The target is CooF, a bacterial protein that binds 4Fe-4S iron-sulfur clusters. The site is a largely hydrophobic helical surface, bordered by loops and strands that carry several basic side chains.

Target sequence: MKQVIVNPEKCVGCMQCMLACAVAHSRSESLFAAVQETPKPRARVHVGAGMFNQGFPNRCRHCDPAPCQLACLTGAIFRDAATHTVFVNPDRCINCASCAMACPYGVLRFHEHAAAPPGKTVAVKCDNCDARVARGQIPACVEVCKTGALVYDEITHAMNEKTRQVARTMSADAAAQGLPDTVALYNTLKQAAVKAGAAIRR

The starting design is a helical minibinder of 76 residues: QDFETMLDAFFFFGDDEEVYEEMYENFAEPRREVRKGLPFTSKEELLEFLREEGVLEEFGVSDEKLREFVDWIFEN

Modelled complex:
Amino acid sequence: MKQVIVNPEKCVGCMQCMLACAVAHSRSESLFAAVQETPKPRARVHVGAGMFNQGFPNRCRHCDPAPCQLACLTGAIFRDAATHTVFVNPDRCINCASCAMACPYGVLRFHEHAAAPPGKTVAVKCDNCDARVARGQIPACVEVCKTGALVYDEITHAMNEKTRQVARTMSADAAAQGLPDTVALYNTLKQAAVKAGAAIRR
Amino acid sequence: QDFETMLDAFFFFGDDEEVYEEMYENFAEPRREVRKGLPFTSKEELLEFLREEGVLEEFGVSDEKLREFVDWIFEN
Repeated sequence: MKQVIVNPEKCVGCMQCMLACAVAHSRSESLFAAVQETPKPRARVHVGAGMFNQGFPNRCRHCDPAPCQLACLTGAIFRDAATHTVFVNPDRCINCASCAMACPYGVLRFHEHAAAPPGKTVAVKCDNCDARVARGQIPACVEVCKTGALVYDEITHAMNEKTRQVARTMSADAAAQGLPDTVALYNTLKQAAVKAGAAIRR
Repeated sequence: QDFETMLDAFFFFGDDEEVYEEMYENFAEPRREVRKGLPFTSKEELLEFLREEGVLEEFGVSDEKLREFVDWIFEN
């Protein structure tokens, strides 16, 4: 099952994901029309400003178990069996903020939106762009991310790729740092052992 | 971090009390770099360019809001 995966080291804080998310959850699904809607659509992913011009696209992880669901007093928060997405039913929400207090990631906001009862402030969070995925599209935030800070992938495949990436970085980093004499000797002996093993097999 | 993204974000989120401070922080350094790359030497030149491009009509915003964006772009 695919999910949105965050690679925070690649985020540059451009906020394109927030714009796309707000538009995707608007009635019009068009930037210029969405900006003029009432209520104005809001993002469900929030790019925090980090150190050294690094952003962080903070989004819901759709936890299992979900602290927000366990804290919800009315059962407004539920997990969809087919997609495993954690949703908020706005009809059941009483705007008590228990879900936000339980969430360790700060991904819940409280406001009006077009799919909620008119005039009601309710809990709002990322829904994995369920409607877009049902139409064969990918989550809006992933679609616009130019750096790969947000990707849509299976967790196992993404972690295998990250393992390979770290291995390449650590081997390149050691070479770039200039190894001490003792480390250089160890690597020479290691390479000699590999060559000796290959010669034996011949 | 291009000019168009900053324009879109400013008009979409610039009056959103939950977002605008993070927006300004995320764009602090990129805004200065974008300003250096603009072909305009004054706020008035940029204002007129944006009026000619139809920004007021596209976003449904006042001329005052457009001036606020231009002031922000030229802020130190």

All structures here are computed rather than measured, as is every verdict on whether a swap strengthens binding, weakens it or leaves it alone. Each variant is made from the running best binder and compared with it.

The first swap is D8G, in the binder's first helix, where Asp8 rests against the target's Leu19 and Leu31. This variant is predicted to bind much more weakly. It has no reliable docked position, so there are no new contacts to inspect. Glycine removes the side chain and can loosen a helix, and either could contribute.

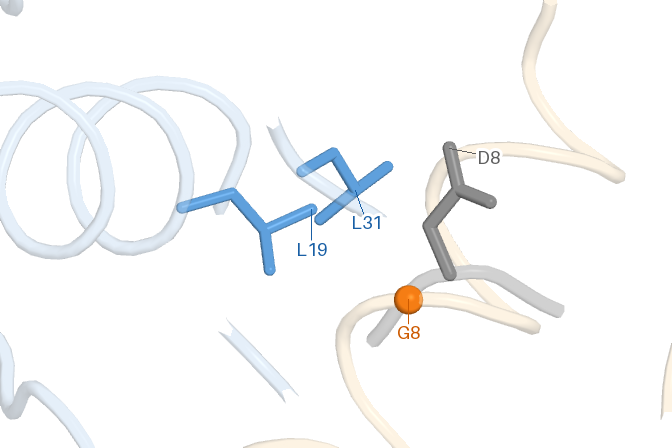
D8G beside target Leu19 and Leu31, with the old side chain in gray, the new residue in orange and the target's residues in blue. Dashes in these pictures mark polar contacts in a single prediction; the text counts only contacts that most of the models share.

T5M replaces a threonine in the same helix that touches and hydrogen-bonds to target Gln16. The swap is predicted to improve binding and becomes part of the running best. Met5 still lies against Gln16, without the hydrogen bond, so a longer nonpolar chain may simply fit better here. Elsewhere, binder Glu25 reaches target Ala49, while binder Asp8 eases away from target Leu31.

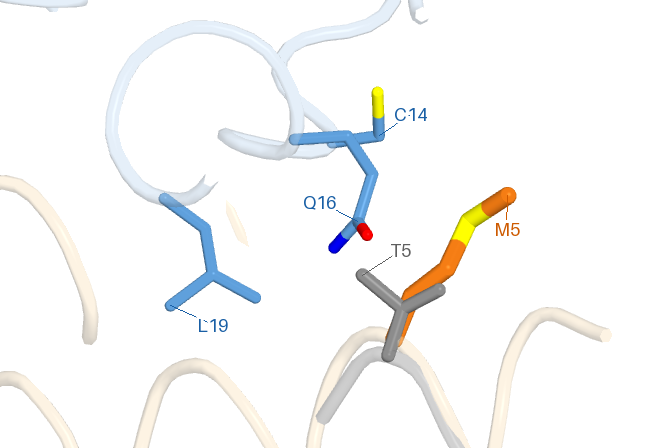
T5M with target Cys14, Gln16 and Leu19.

In the binder's fourth helix, F59Y adds a hydroxyl to a ring that sits on target Phe32 and Val35. This is predicted to destabilize the complex. Tyr59 keeps only Phe32. The binder gains a salt bridge from its Asp15 to target Lys40, but loses one from its Asp16 to target Arg42, along with its Glu57 backbone hydrogen bond to target Gln36. Accommodating the hydroxyl may shift how the binder sits.

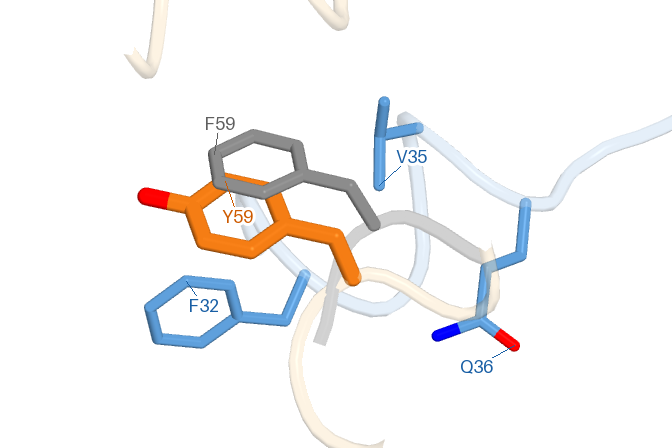
F59Y next to target Phe32, Val35 and Gln36.

D8A returns to binder Asp8, which now only grazes target Leu19 and Leu31. Predicted binding is far weaker. Ala8 does contact Leu19, but the fourth helix loses its hold on target Val35 and Gln36. Since alanine favors helices, glycine's flexibility cannot account for both results at this position. The aspartate itself seems to matter, for reasons its sparse contacts don't reveal.

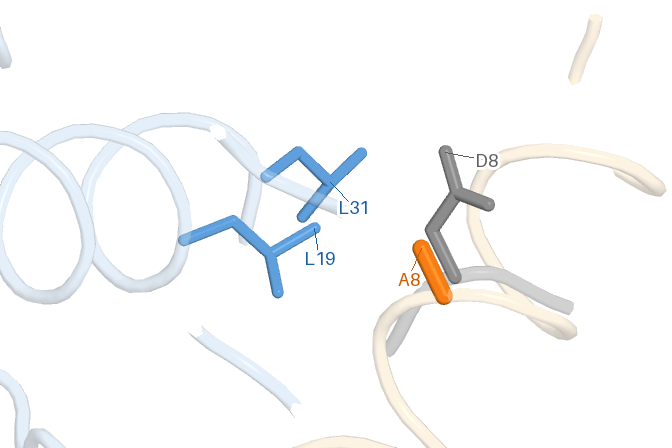
D8A with target Leu19 and Leu31.

The next variant pairs F13L with E58Q. Binder Phe13 lies against target Met18, Leu19 and Ala43, while binder Glu58 touches target Phe32 and makes a backbone hydrogen bond to Gln36. Together the swaps are predicted to impair binding. Gln58 preserves its predecessor's contacts, whereas Leu13 trades Ala43 for target Met15. Leucine may fill the ring's space less well, though neither swap is tested alone.

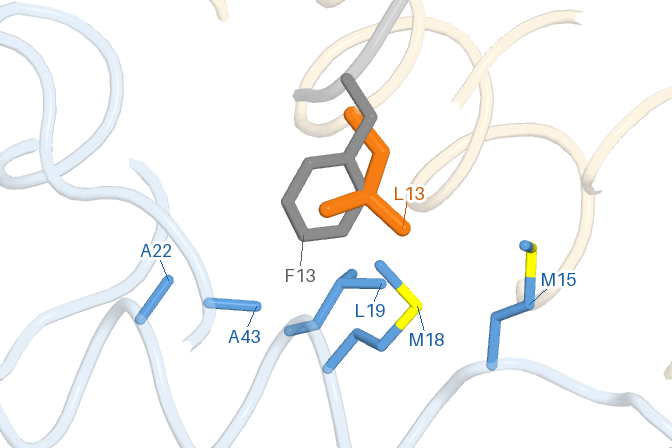
F13L among target Met15, Met18, Leu19, Ala22 and Ala43.

N26H alters the binder's second helix, where Asn26 touches target Gly13 and Ala49 and hydrogen-bonds to the backbone of Val47. The variant is predicted to bind more weakly. His26 retains all of this and adds packing against Val47, so the contacts don't explain the loss.

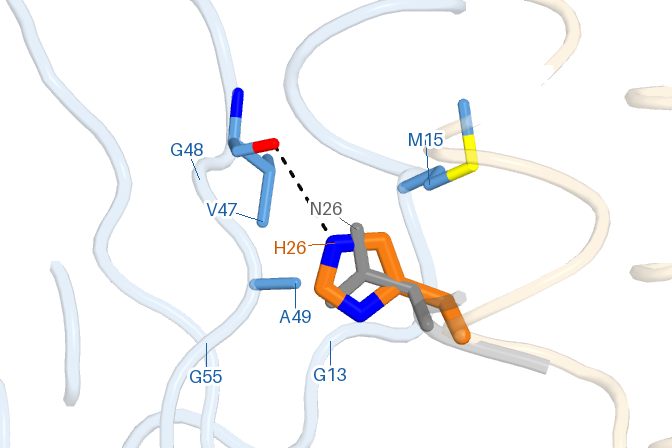
N26H with target Gly13, Met15, Val47, Gly48, Ala49 and Gly55.

F11W and E58R come together. Binder Phe11 just brushes target Val35 and Lys40, and binder Glu58 still meets target Phe32 and Gln36. The pair is predicted to be very harmful, and no dependable arrangement of the complex emerges. The bulkier ring or the reversed charge could be responsible.

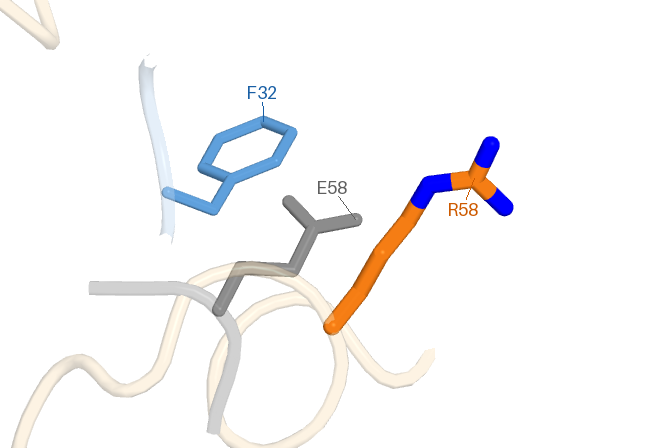
E58R near target Phe32, with the variant overlaid on the earlier design's pose.

Another variant combines A9M, F27L and E58Q. Binder Ala9 has no lasting contact with the target, binder Phe27 covers target Cys14 and Met15, and Glu58 sits as before. This combination is predicted to stabilize the complex, and all three swaps are carried forward. Met9 reaches target Met15 and Leu19, Leu27 keeps Cys14, and Gln58 keeps Phe32 and Gln36. The added hydrophobic packing at position 9 is a plausible reason, but the credit belongs to the set.

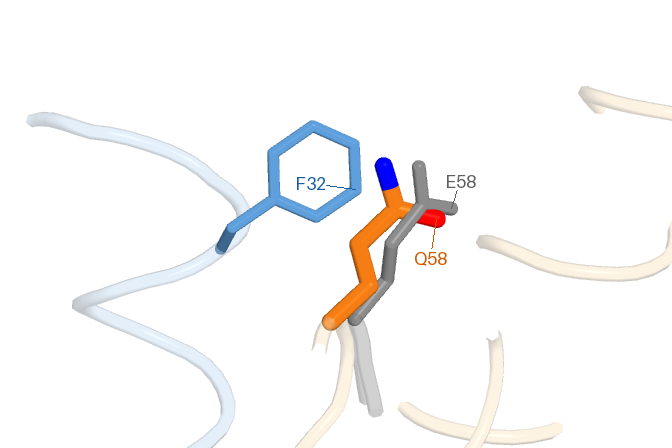
E58Q beside target Phe32.

D8A and F59Y are now tried jointly, with binder Asp8 touching target Leu31 and binder Phe59 touching target Phe32 and Val35. The variant is predicted to bind far more weakly. Both new residues keep those partners, although binder Glu22 comes off target Gly48. That small change hardly explains the result, which does agree with the earlier outcome of each swap alone.

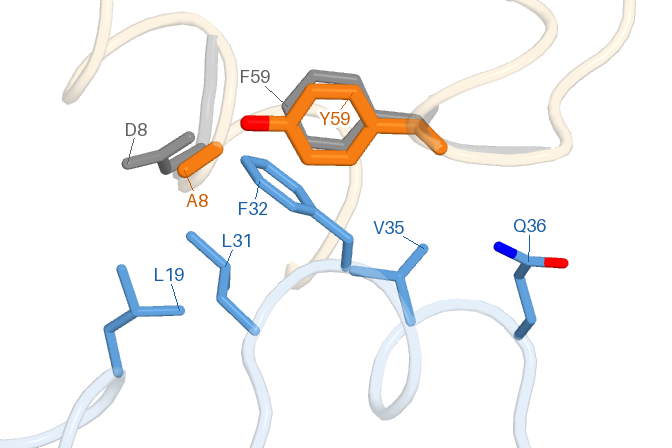
F59Y and D8A with target Leu19, Leu31, Phe32, Val35 and Gln36.

Next come F11Q, F13R and E25I. Binder Phe11 makes a backbone hydrogen bond to target Lys40, Phe13 rests on target Met18, Leu19 and Ala43, and Glu25 touches target Ala49. The trio is predicted to impair binding severely, and the binder can no longer be placed with confidence. Putting a charged arginine into a hydrophobic patch is the likeliest cause, though the other swaps may contribute.

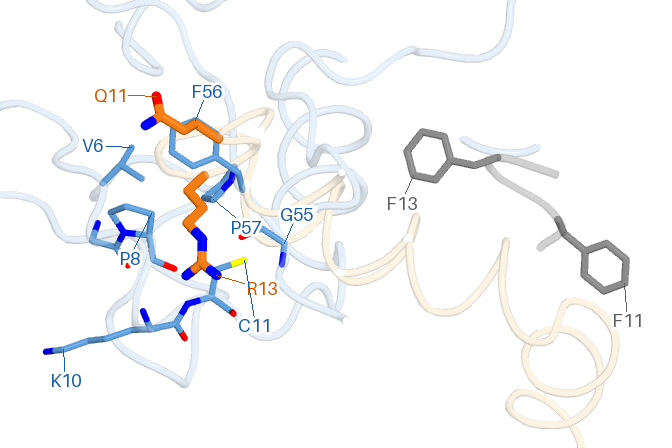
F13R and F11Q overlaid on the earlier design's pose, with target residues including Val6, Lys10, Cys11 and Phe56.

N26L and E29S both fall in the second helix. Binder Asn26 now touches target Gly13, Met15 and Ala49, and binder Glu29 hydrogen-bonds to target Asn53. The variant is predicted to bind more tightly and becomes the running best. Leu26 keeps the asparagine's partners and adds target Val47, while Ser29 makes no persistent contact. Leucine probably suits these nonpolar neighbors, although removing the glutamate could also help.

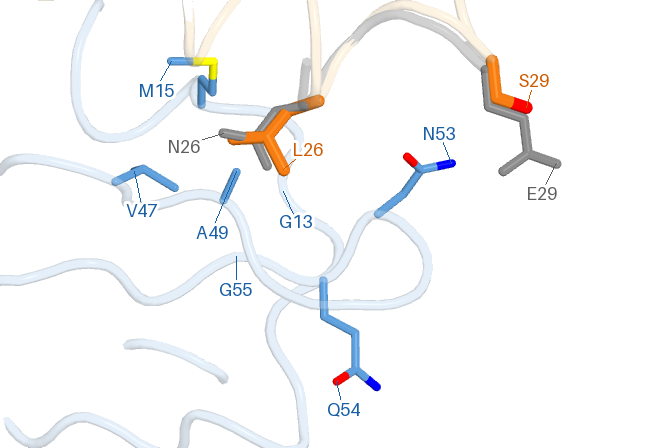
N26L and E29S with target residues including Gly13, Met15, Val47, Ala49 and Asn53.

E18K reverses the charge of binder Glu18, which forms salt bridges from the second helix to target Arg42 and Arg109. It is predicted to destabilize the complex greatly. Lys18 finds no stable partner on the target. The likely explanation is electrostatic, since lysine gives up the salt bridges and brings a positive charge toward the arginines.

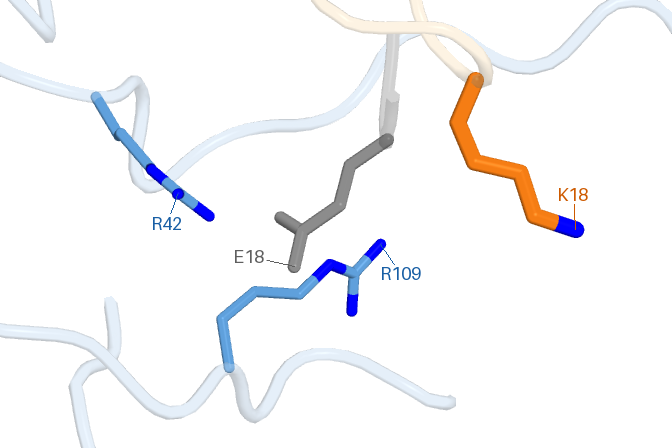
E18K with target Arg42 and Arg109.

L26Y and L27H replace neighboring binder leucines, the first touching target Gly13, Met15, Val47 and Ala49, the second Cys14 and Met15. Much weaker binding is predicted. Tyr26 leaves Met15 and Val47, spreads onto target Val12, Asn53, Gln54 and Gly55, and hydrogen-bonds to the backbones of Gly13 and Asn53. His27 makes only glancing contact. The tyrosine's wider reach apparently cannot make up for the lost hydrophobic packing around Met15, but the two effects can't be separated.

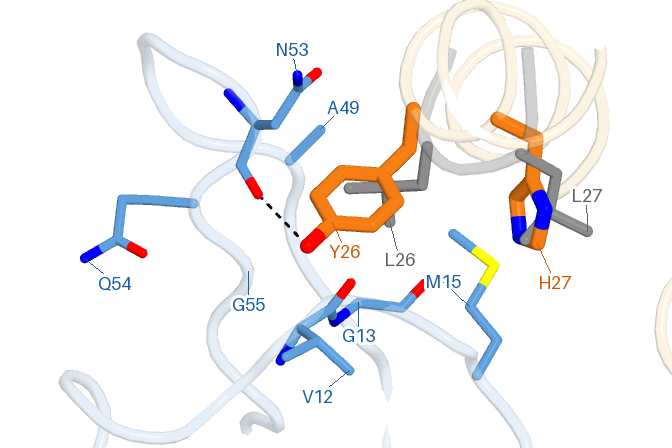
L26Y and L27H with target residues including Val12, Gly13, Met15, Ala49 and Asn53.

M9Q, F12L and E22K span the first two helices. Binder Met9 touches target Met15, and binder Glu22 touches target Gly48. Binder Phe12 nestles among target Leu19, Ala22, Val23, Leu31, Ala34, Val35, Lys40 and Pro41, with a backbone hydrogen bond to Lys40. These swaps are predicted to be very harmful, leaving no trustworthy model of the complex. Leucine may underfill the ring's pocket, but the added polarity and the charge reversal are also candidates.

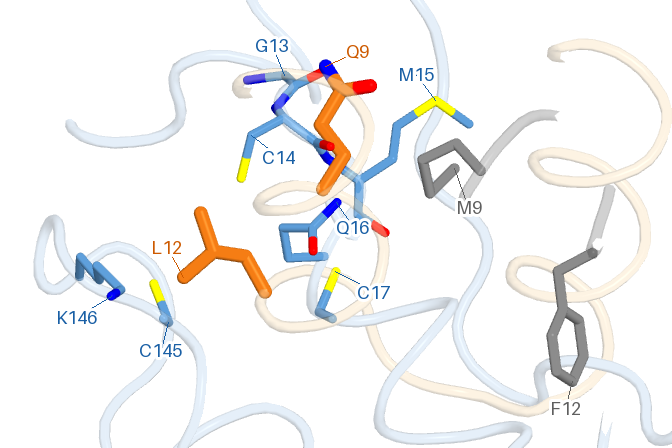
F12L and M9Q overlaid on the earlier design's pose, with target Gly13 through Cys17, Cys145 and Lys146.

M5A with F12I shortens the binder methionine lying on target Gln16 and again replaces the ring in that pocket. This variant is predicted to bind much more weakly, and its placement on the target is uncertain. Both swaps remove nonpolar surface, and a branched isoleucine is probably a poor substitute for a flat aromatic ring.

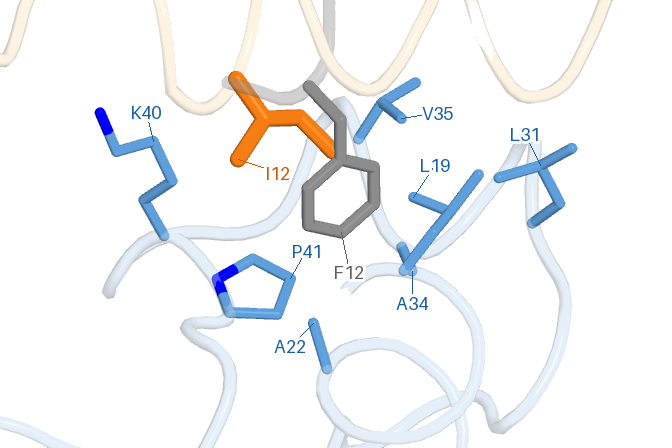
F12I among target Leu19, Ala22, Leu31, Ala34, Val35, Lys40 and Pro41.

G14E is paired with F59Y. Binder Gly14, in the loop after the first helix, has no regular partner on the target, while binder Phe59 sits on target Phe32 and Val35. The pair is predicted to be helpful, and both swaps join the running best. Glu14 forms a salt bridge with target Lys40, and Tyr59 keeps both ring contacts. Binder Phe12 lets go of target Leu31 and Lys40, but binder Phe13 gains target Ala22 and binder Glu57 recovers its backbone hydrogen bond to target Gln36. Given how F59Y fares earlier, the salt bridge is the likelier source of the gain, though G14E is not tested alone.

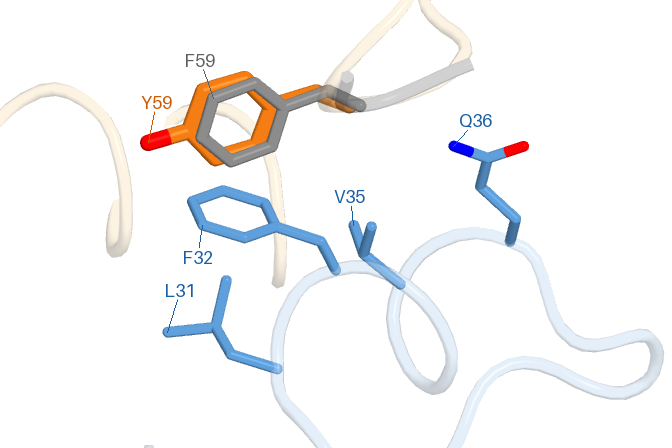
F59Y with target Leu31, Phe32, Val35 and Gln36.

M23Y changes a methionine in the binder's second helix that lies against target Met15. The swap is predicted to impair binding sharply. Tyr23 still touches Met15, so the contacts offer no explanation. Perhaps a rigid ring fits poorly where a flexible chain can adapt.

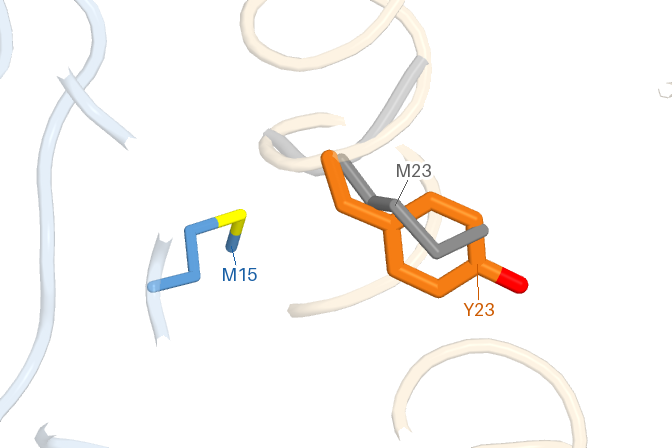
M23Y beside target Met15.

The best design overall carries T5M, A9M, G14E, N26L, F27L, E29S, E58Q and F59Y. It is predicted to bind far more tightly than the starting design, and its interface is modelled with confidence.

Final sequence: QDFEMMLDMFFFFEDDEEVYEEMYELLASPRREVRKGLPFTSKEELLEFLREEGVLEQYGVSDEKLREFVDWIFEN

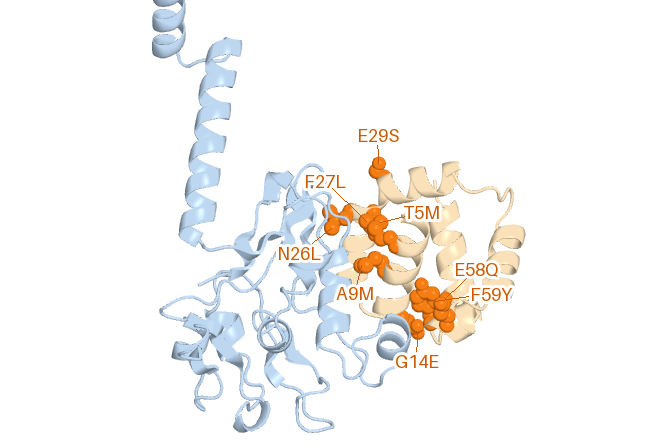
The whole final complex, with the target in pale blue, the binder in pale orange and the side chains that differ from the start as orange spheres.

For this target, the predictions favor a hydrophobic center with acidic residues at its edge. In the binder's first helix, Phe12 fills the pocket lined by target Leu19, Ala22, Val23, Ala34, Val35 and Pro41, and Phe13 covers the adjoining patch around target Met18 and Ala43. Around target Cys14, Met15 and Gln16, the preference is for nonpolar chains without rings: methionine at binder positions 5, 9 and 23, and leucine at 26 and 27. An aromatic residue at binder position 59 covers target Phe32 and Val35, with no evidence that tyrosine itself beats phenylalanine. At the edge, the favored design places Glu18 by target Arg109 and Glu14 by target Lys40, and it retains Asp8 despite that residue's modest contacts.

The predictions argue most directly against lysine at binder position 18, glycine or alanine at 8, tyrosine at 23 and histidine at 26. They also disfavor replacing the binder's Phe12 or Phe13, although that evidence comes only from variants with several swaps.